# A nanobody against a B30.2/SPRY domain

The target was a B30.2/SPRY domain-containing protein from Clupeocephala.

Target sequence: MWCHLTVSLSSSNLFLFSQHTVKYSCQLTVDTNTINKFLKLSDNNKKVTRVEEDQSYPDHPDRFIWWEQLLCRTGLTGRCYWEVEWRGEVYISVSYRGIRRKVLSNECVFGFNDQSWSLICSDDDGYSVRHDNIETPIWSSSVSHRVSVYVDVDAGTLSFYRVSSDSLIHLHTFNTTFTETLYPGFGFLSFGSSVFLC

Starting nanobody, numbered sequentially rather than by an antibody scheme: EVQLVESGGGLVQPGGSLTLSCAASGSRFRRKPMAWYRQAPGKKRELVAGINRGGDSIYADSVKGRFTISRDNAKNSVYLQMNSLRAEDTAVYYCAVLTRSGFLDDHWGQGTLVTVSS

Predicted starting complex, target first:
């Protein structure tokens, strides 16, 4: 069950985009010091599942304690592309490293502050995006359980796509200025929700 | 639909104790962080204490060492033990289940009044 770049079928624009996505592919690694105690790692730390059982991770200054969230370890530079398979109800996010971990406020929640940007994926509600606690619903003709992210740090662009068998379908682009190093992150809104890193 | 039912408020003398209780109904939220907030007349609502599913807790500085938050995950309930009560603890106390839709939006309970007066 591998998340590969699966599509390069377009004769013009999709072909050029697919070559860029292969060129800028980034491998993500979970930062196990950040993971919330109710998130289970499996498949060589490539799958994260929200579970009922406390996983008993040791206390750590970087660990999220209020929300079922985690950050990845590798800071994003230049242009980066990655794909994620998801189930249930999840946030697919990027964040500055300084996002708060221990306070009981929106300052810790991906997309609910000016430190983070999220695509919210839901089997029931489809897609939306959130930044600085402003949510924008995203219309899509269908819901795919594979999404991708493209970041151009220097250009200040963050784009989300759904991946269909033969194509990437654009969902949303944030245009901004990134002032700090970005890190991928994931949030889990309902029991049994999961993410698999491609 | 989560419903929150607070109880345990009342009139108490300075130095006294009360235990507040809150039960949340709705199975999909039973494993969410829970908190107590309070609002005194003419003042902003403030966080008093919060607790996550695993029992990690946080307290407002004004209540540290005097109040203890706890939860019973099987009953989806949260409790606030208030000791060494002071006049400035007089407020309506609200229970909340904390979702990602925001801590500053809708409170799910009706509140329970605590009055500390000699």
């Amino acid at each position: 069950m591998w998340c590969h770049l699966t599509v390069s079928l377009s004769s013009s624009n999709l072909f050029l985009f697919s070559q860029h996505t292969v060129k800028y592919s980034c491998q993500l690694t979970v930062d196990t010091n950040t993971i919330n105690k109710f998130l289970k790692l499996s498949d060589n730390n490539k799958k994260v599942t929200r579970v009922e059982e406390d996983q008993s991770y040791p206390d750590h200054p970087d660990r999220f304690i209020w929300w079922e969230q985690l950050l990845c370890r590798t800071g994003l530079t230049g242009r980066c592309y990655w794909e994620v398979e998801w189930r249930g109800e999840v946030y697919i996010s990027v964040s500055y490293r300084g996002i708060r971990r221990k306070v009981l406020s929106n300052e810790c929640v991906f997309g609910f502050n000016d430190q983070s940007w999220s695509l919210i994926c839901s089997d029931d509600d489809g897609y939306s995006v959130r930044h600085d606690n402003i949510e924008t619903p995203i219309w899509s003709s269908s819901v795919s359980h594979r999404v991708s992210v493209y970041v151009d740090v220097d250009a200040g662009t963050l784009s989300f796509y759904r991946v269909s068998s033969d194509s990437l379908i654009h969902l949303h682009t944030f245009n901004t200025t990134f002032t700090e190093t970005l890190y991928p992150g994931f949030g889990f809104l309902s029991f049994g929700s999961s993410v698999f890193l491609c | 639909e989560v419903q929150l039912v607070e109880s345990g408020g009342g009139l108490v003398q300075p130095g006294g104790s009360l235990t507040l209780s809150c039960a949340a109904s709705g199975s999909r939220f039973r494993r969410k962080p829970m908190a107590w907030y309070r609002q005194a007349p003419g003042k902003k609502r403030e966080l008093v204490a919060g607790i996550n599913r695993g029992g990690d807790s946080i307290y407002a500085d004004s209540v540290k060492g005097r109040f203890t938050i706890s939860r019973d995950n099987a009953k989806n309930s949260v409790y606030l033990q208030m000791n060494s009560l002071r006049a400035e603890d007089t407020a309506v106390y609200y229970c909340a289940v904390l979702t990602r839709s925001g801590f500053l939006d809708d409170h799910w309970g009706q509140g329970t009044l605590v009055t500390v007066s000699s």

Every structure and outcome here came from a model's prediction, and none from an experiment.

## The binder's CDR loops

The first mutant, N52->K/R100->G/G102->L, was expected to weaken binding. It added a positive charge to CDR2, removed one from CDR3 and shifted the place of that loop's flexible glycine. Neither the starting design nor the mutant could be placed reliably on the target, so no contacts explained the drop. The start remained the incumbent, the best design so far.

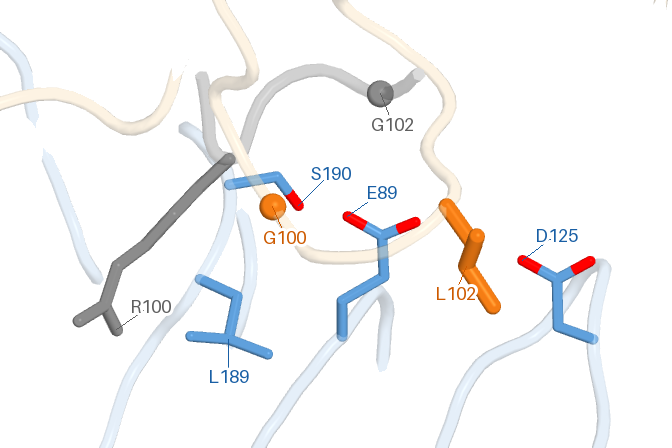
R100->G and G102->L near target E89, D125, L189 and S190, with the old binder laid onto the new pose, old side chains in gray, new ones in orange and target residues in blue. Dashes in these pictures mark polar contacts in a single prediction; the description keeps to bonds found in a majority of the models.

Next came G54->V, whose predicted consequence was worse binding. Valine restricts a backbone far more than glycine does, which may have strained this part of CDR2, but the binding mode was uncertain both before and after. G54 was kept.

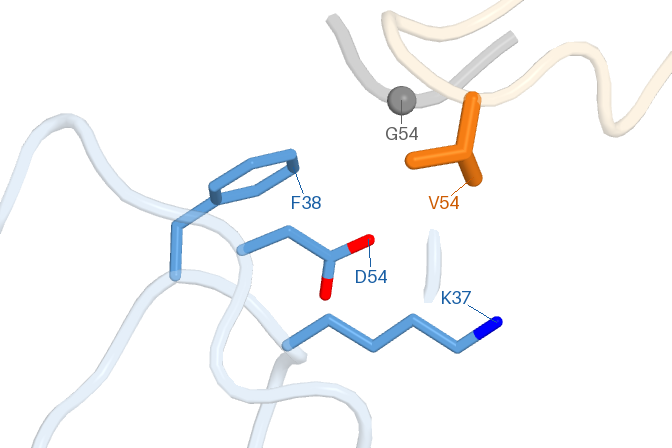
G54->V, with target K37, F38 and D54.

P33->A/N52->P was roughly binding-neutral in the prediction. It took a proline out of CDR1 and put one into CDR2. The binder still had no well-defined position on the target, so the tie said little about either site, and the start stayed in place.

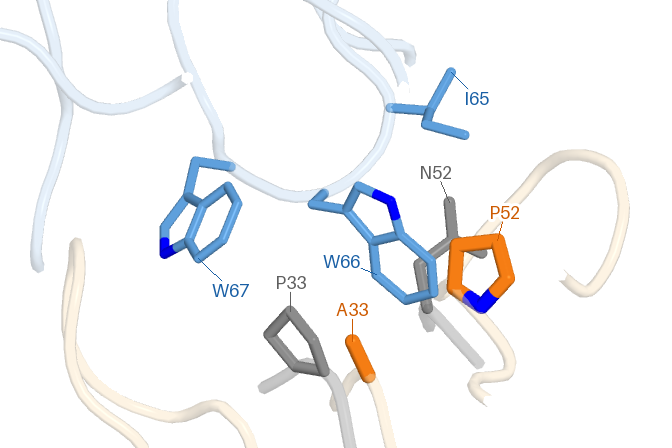
N52->P and P33->A, with target I65, W66 and W67.

From what the model said, G102->R likely enhanced binding by a large margin. For the first time the complex was modelled with confidence. The new CDR3 arginine lay against target I120 and D125, hydrogen-bonded to S128 and to the backbone of G126 and Y127, and formed a salt bridge with E135. A long side chain with a charged, hydrogen-donating tip suits such a partly nonpolar, partly acidic patch, and it probably gave the loop an anchor that glycine could not. This mutant became the incumbent.

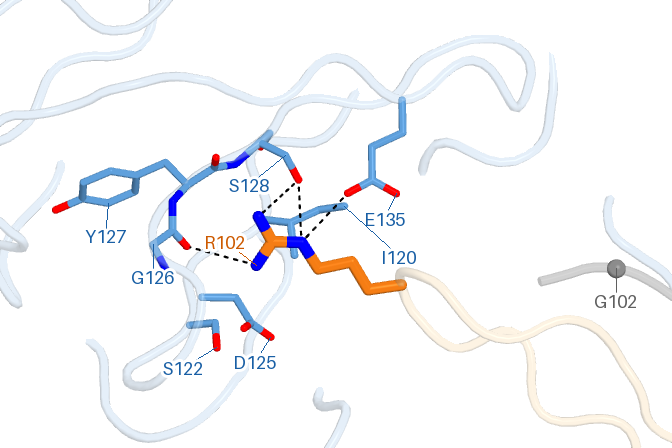
G102->R, with the old binder laid onto the new pose, among target I120, D125, G126, Y127, S128 and E135.

## CDR2 and the surface around target W66

Incorporating P33->L/G50->E/R53->N was predicted to reduce affinity sharply. In the incumbent, P33 of CDR1 had rested on target W66 and W67. In CDR2, G50 had grazed target W66 and L104, while R53 had lain against target F38, E52 and F191, holding E52 through a salt bridge and a hydrogen bond to its backbone. The mutant no longer had a reliable binding mode and was discarded. Loss of the arginine or crowding at the tryptophans could have been responsible, but the edits could not be separated.

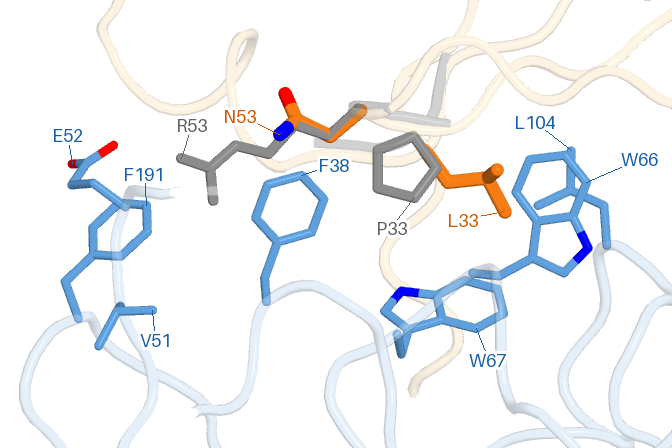
R53->N and P33->L, with the mutant laid onto the earlier design's pose, near target F38, E52, W66, W67 and F191.

In mutant G50->M/R53->H/D56->W, computed binding was greatly diminished. All of these edits fell in CDR2, where D56 had made only glancing contact with target I65 and W66. Once more the model could not settle on a placement, and the incumbent stood. Like the previous mutant, this one put a sizeable side chain at position 50 and removed R53, which suggested that at least one of those changes was poorly tolerated.

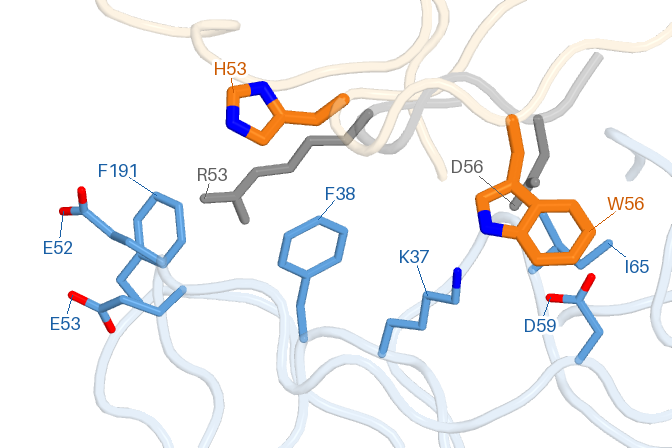
R53->H and D56->W, with target K37, F38, E52, D59, I65 and F191.

I58->E was expected to weaken binding. The CDR2 isoleucine had packed against target W66. Glutamate kept that contact, reached target V103 and hydrogen-bonded to the backbone of target L104, while binder F103 moved from target E135 to D125. The added contacts did not pay off, perhaps because a carboxylate gives up favorable hydration when it sits against nonpolar groups. The edit was dropped.

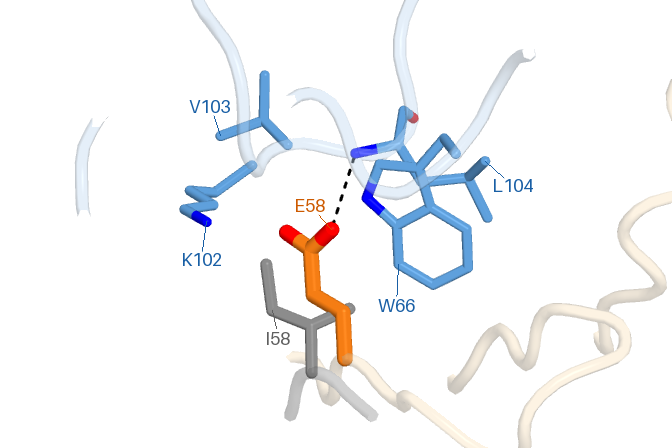
I58->E, with target W66, K102, V103 and L104.

For D56->E, the modelled consequence was improved binding. The local contacts did not explain it, since the longer side chain exchanged a light touch on target I65 and W66 for a place near the like-charged target D59. Elsewhere, binder R53 gained a salt bridge to target E68 and a hydrogen bond to the backbone of target V51, although it also approached the positive target R50. Binder F103 lost its contact with target E135. The benefit may have come indirectly through R53, and E56 was carried forward.

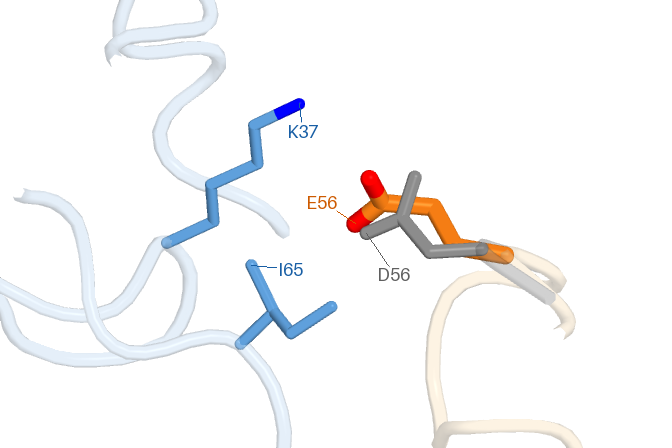
D56->E, with target K37 and I65.

## The loops around target W67, R50 and D124

L98->I was a predicted loss for binding. This CDR3 leucine had leaned on target L104, and isoleucine touched both L104 and W67. However, binder R102 lost its hydrogen bond to the backbone of target G126. Isoleucine branches closer to the main chain than leucine and may have nudged the loop out of its preferred shape. L98 was retained.

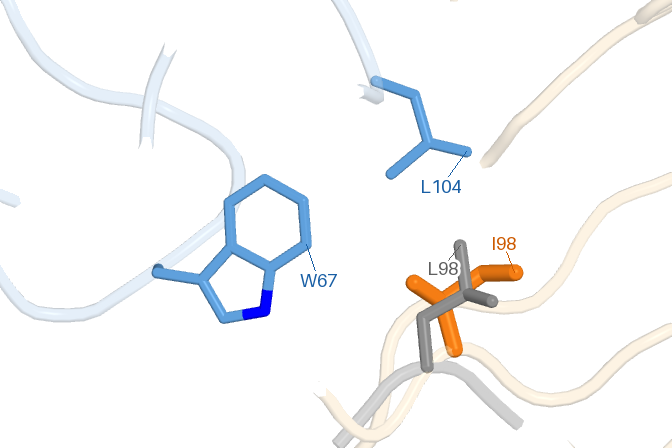
L98->I, with target W67 and L104.

According to the model, K32->Y/E56->D likely enhanced binding. In CDR1, K32 had held its positive charge close to target R50. Tyrosine removed that repulsion and hydrogen-bonded to the backbone of target L189. The return to aspartate at position 56 relieved the close approach to target D59 and left a faint contact with target W66.

Packing also shifted elsewhere: binder R102 traded target I120 for E135, binder R53 eased off target E52, and binder R100 eased off target N106. Both edits removed a like-charge pairing, so this comparison alone could not divide the credit. The double mutant became the incumbent.

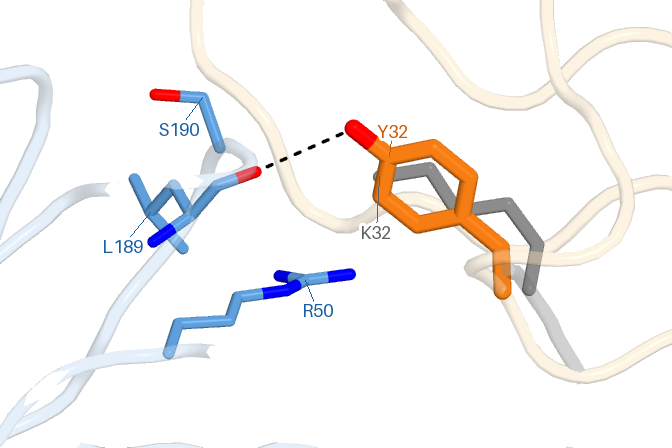
K32->Y, with target R50, L189 and S190.

Incorporating F103->R made little difference to predicted affinity. The CDR3 phenylalanine had lain against target D125, whereas arginine lay along target D124 and formed a salt bridge with it. Complementary charge brought no clear benefit, possibly because the ion pair only just repaid the cost of shedding water and ordering a flexible side chain. The edit was not adopted.

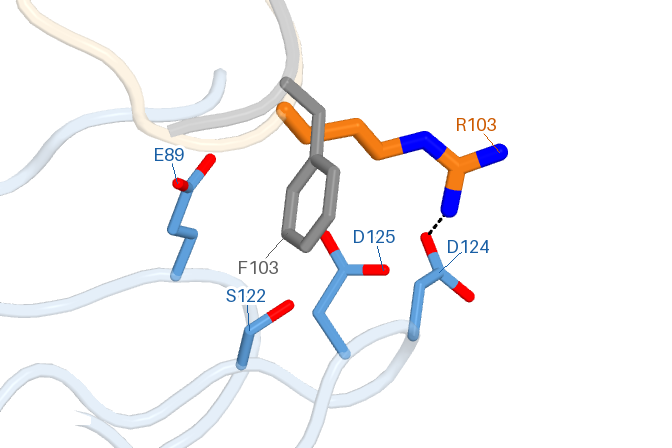
F103->R, with target E89, S122, D124 and D125.

In mutant T99->F, modelled binding was diminished. Threonine at this CDR3 position had only brushed target W67, and the much larger ring did no more. The contacts offered no explanation for the loss, and T99 stayed.

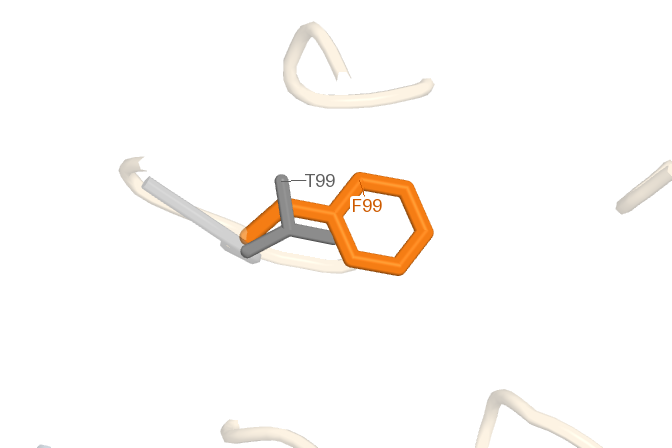
T99->F, with no target residue close enough to be drawn.

D56->E, now made alongside binder Y32, was expected to leave binding about as it was. Glutamate again sat near target D59 instead of skimming W66, and binder R102 regained its packing against target I120. The incumbent kept D56. Because either acid served equally well here, the earlier gain from K32->Y/E56->D most likely belonged to the tyrosine. The result also showed that an edit that helped in one background could be neutral in another.

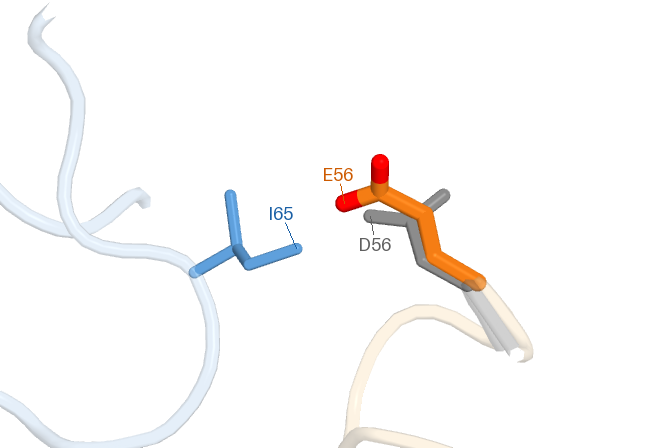
D56->E, with target I65.

## The patches around target E52, E89 and W66

With R31->H/Y32->L, the computed consequence was worse binding. In CDR1, R31 had packed against target E52 and F191, formed a salt bridge with E52 and hydrogen-bonded through its own backbone to target R50. Histidine kept only the packing on E52. Leucine at position 32, lacking tyrosine's hydroxyl, lost the bond to target L189 and scarcely reached R50. Binder L98 also lost its backbone hydrogen bond to target W67. Together the edits appeared to loosen a network spanning CDR1 and CDR3, and neither was kept.

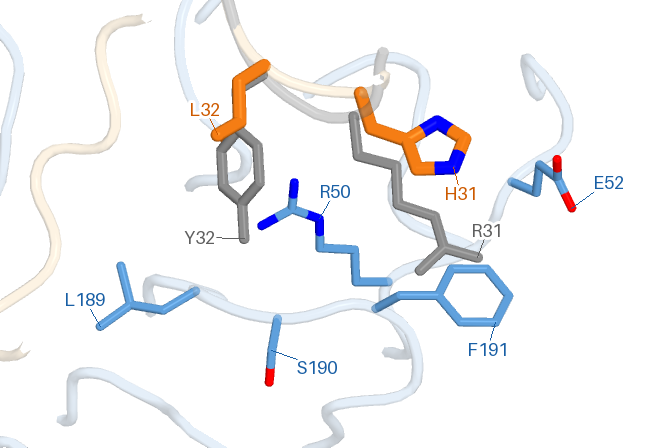
R31->H and Y32->L, with target R50, E52, L189, S190 and F191.

R31->F/I58->V/F103->Q was a predicted gain for binding. F31 preserved the backbone hydrogen bond to target R50 and the packing against target E52 and F191, while neighboring binder R30 took over the salt bridge to E52. In CDR2, the smaller V58 stayed on target W66 but gave up the contact I58 had been making with target L104.

In CDR3, Q103 left target D125 to lie against E89 and D124 and hydrogen-bond to S122, a plausible fit for a neutral amide in a polar, acidic patch. None of these edits was tested alone, so the gain belonged to the set, and all three entered the incumbent.

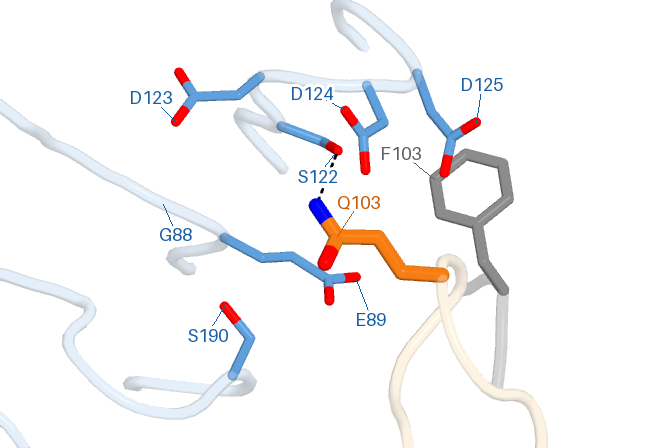
F103->Q, with target E89, S122, D124 and D125 among the surrounding residues.

Going by the model, I51->F likely had no appreciable effect on binding. Both side chains at this CDR2 position made only marginal contact with target W66. Binder F31 lost its packing against target F191 at no evident cost. The incumbent was unchanged.

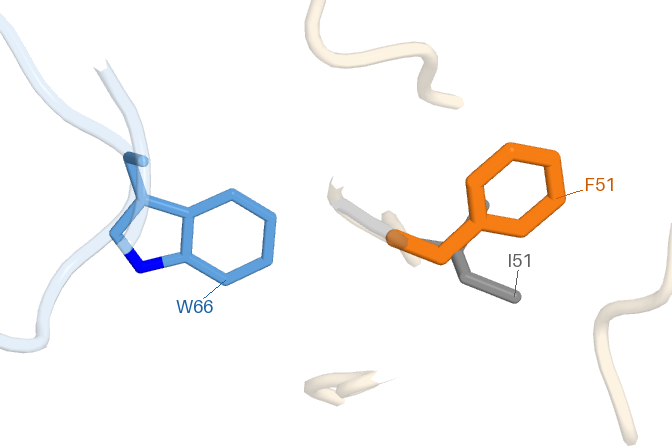
I51->F, with target W66.

## The whole interface

The best design overall carried R31->F/K32->Y/I58->V/G102->R/F103->Q, with position 56 back at its original aspartate. It was predicted to bind far better than the start, through a confidently modelled interface.

Final sequence: EVQLVESGGGLVQPGGSLTLSCAASGSRFRFYPMAWYRQAPGKKRELVAGINRGGDSVYADSVKGRFTISRDNAKNSVYLQMNSLRAEDTAVYYCAVLTRSRQLDDHWGQGTLVTVSS

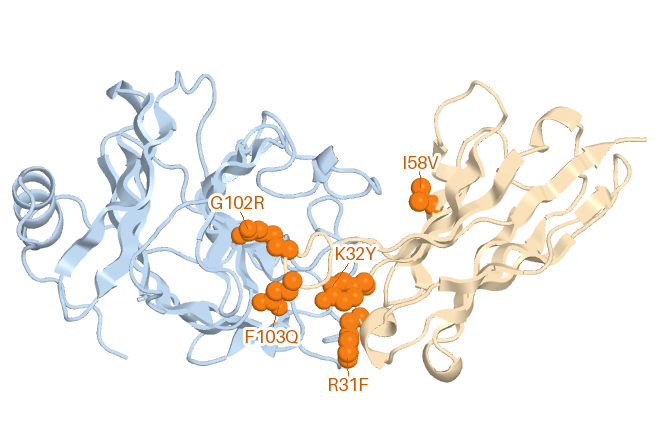
The whole final complex, with the target in pale blue, the binder in pale orange and the side chains that differ from the start as orange spheres.

Above all, the predictions favored arginine at binder position 102, where it could pack against target I120, hydrogen-bond to S128 and pair with E135. The rest of CDR3 supported it. Leucine was preferred to isoleucine at position 98, beside target W67 and L104. Binder R100 lay across target W67, V109 and F112, and binder S101 hydrogen-bonded to target E89, although neither was edited alone. Position 103 accepted phenylalanine or arginine about equally, and held glutamine in the best combination.

In CDR1, the predictions favored tyrosine over lysine at position 32, an uncharged hydrogen-bond donor near target R50 and L189. Position 31 worked with arginine or, in combination, phenylalanine, and in both cases a binder arginine paired with target E52. Target W66 was met by nonpolar side chains, with proline at binder position 33 and isoleucine or valine at 58, while binder R53 linked target F38, V51, E52 and E68.

The predictions disfavored glutamate at binder position 58, phenylalanine at 99, histidine at 31 together with leucine at 32 and, in the starting background, valine at 54. The heaviest predicted losses came from mutants that, among their edits, both enlarged binder G50 and replaced R53, so the safer course was to keep both.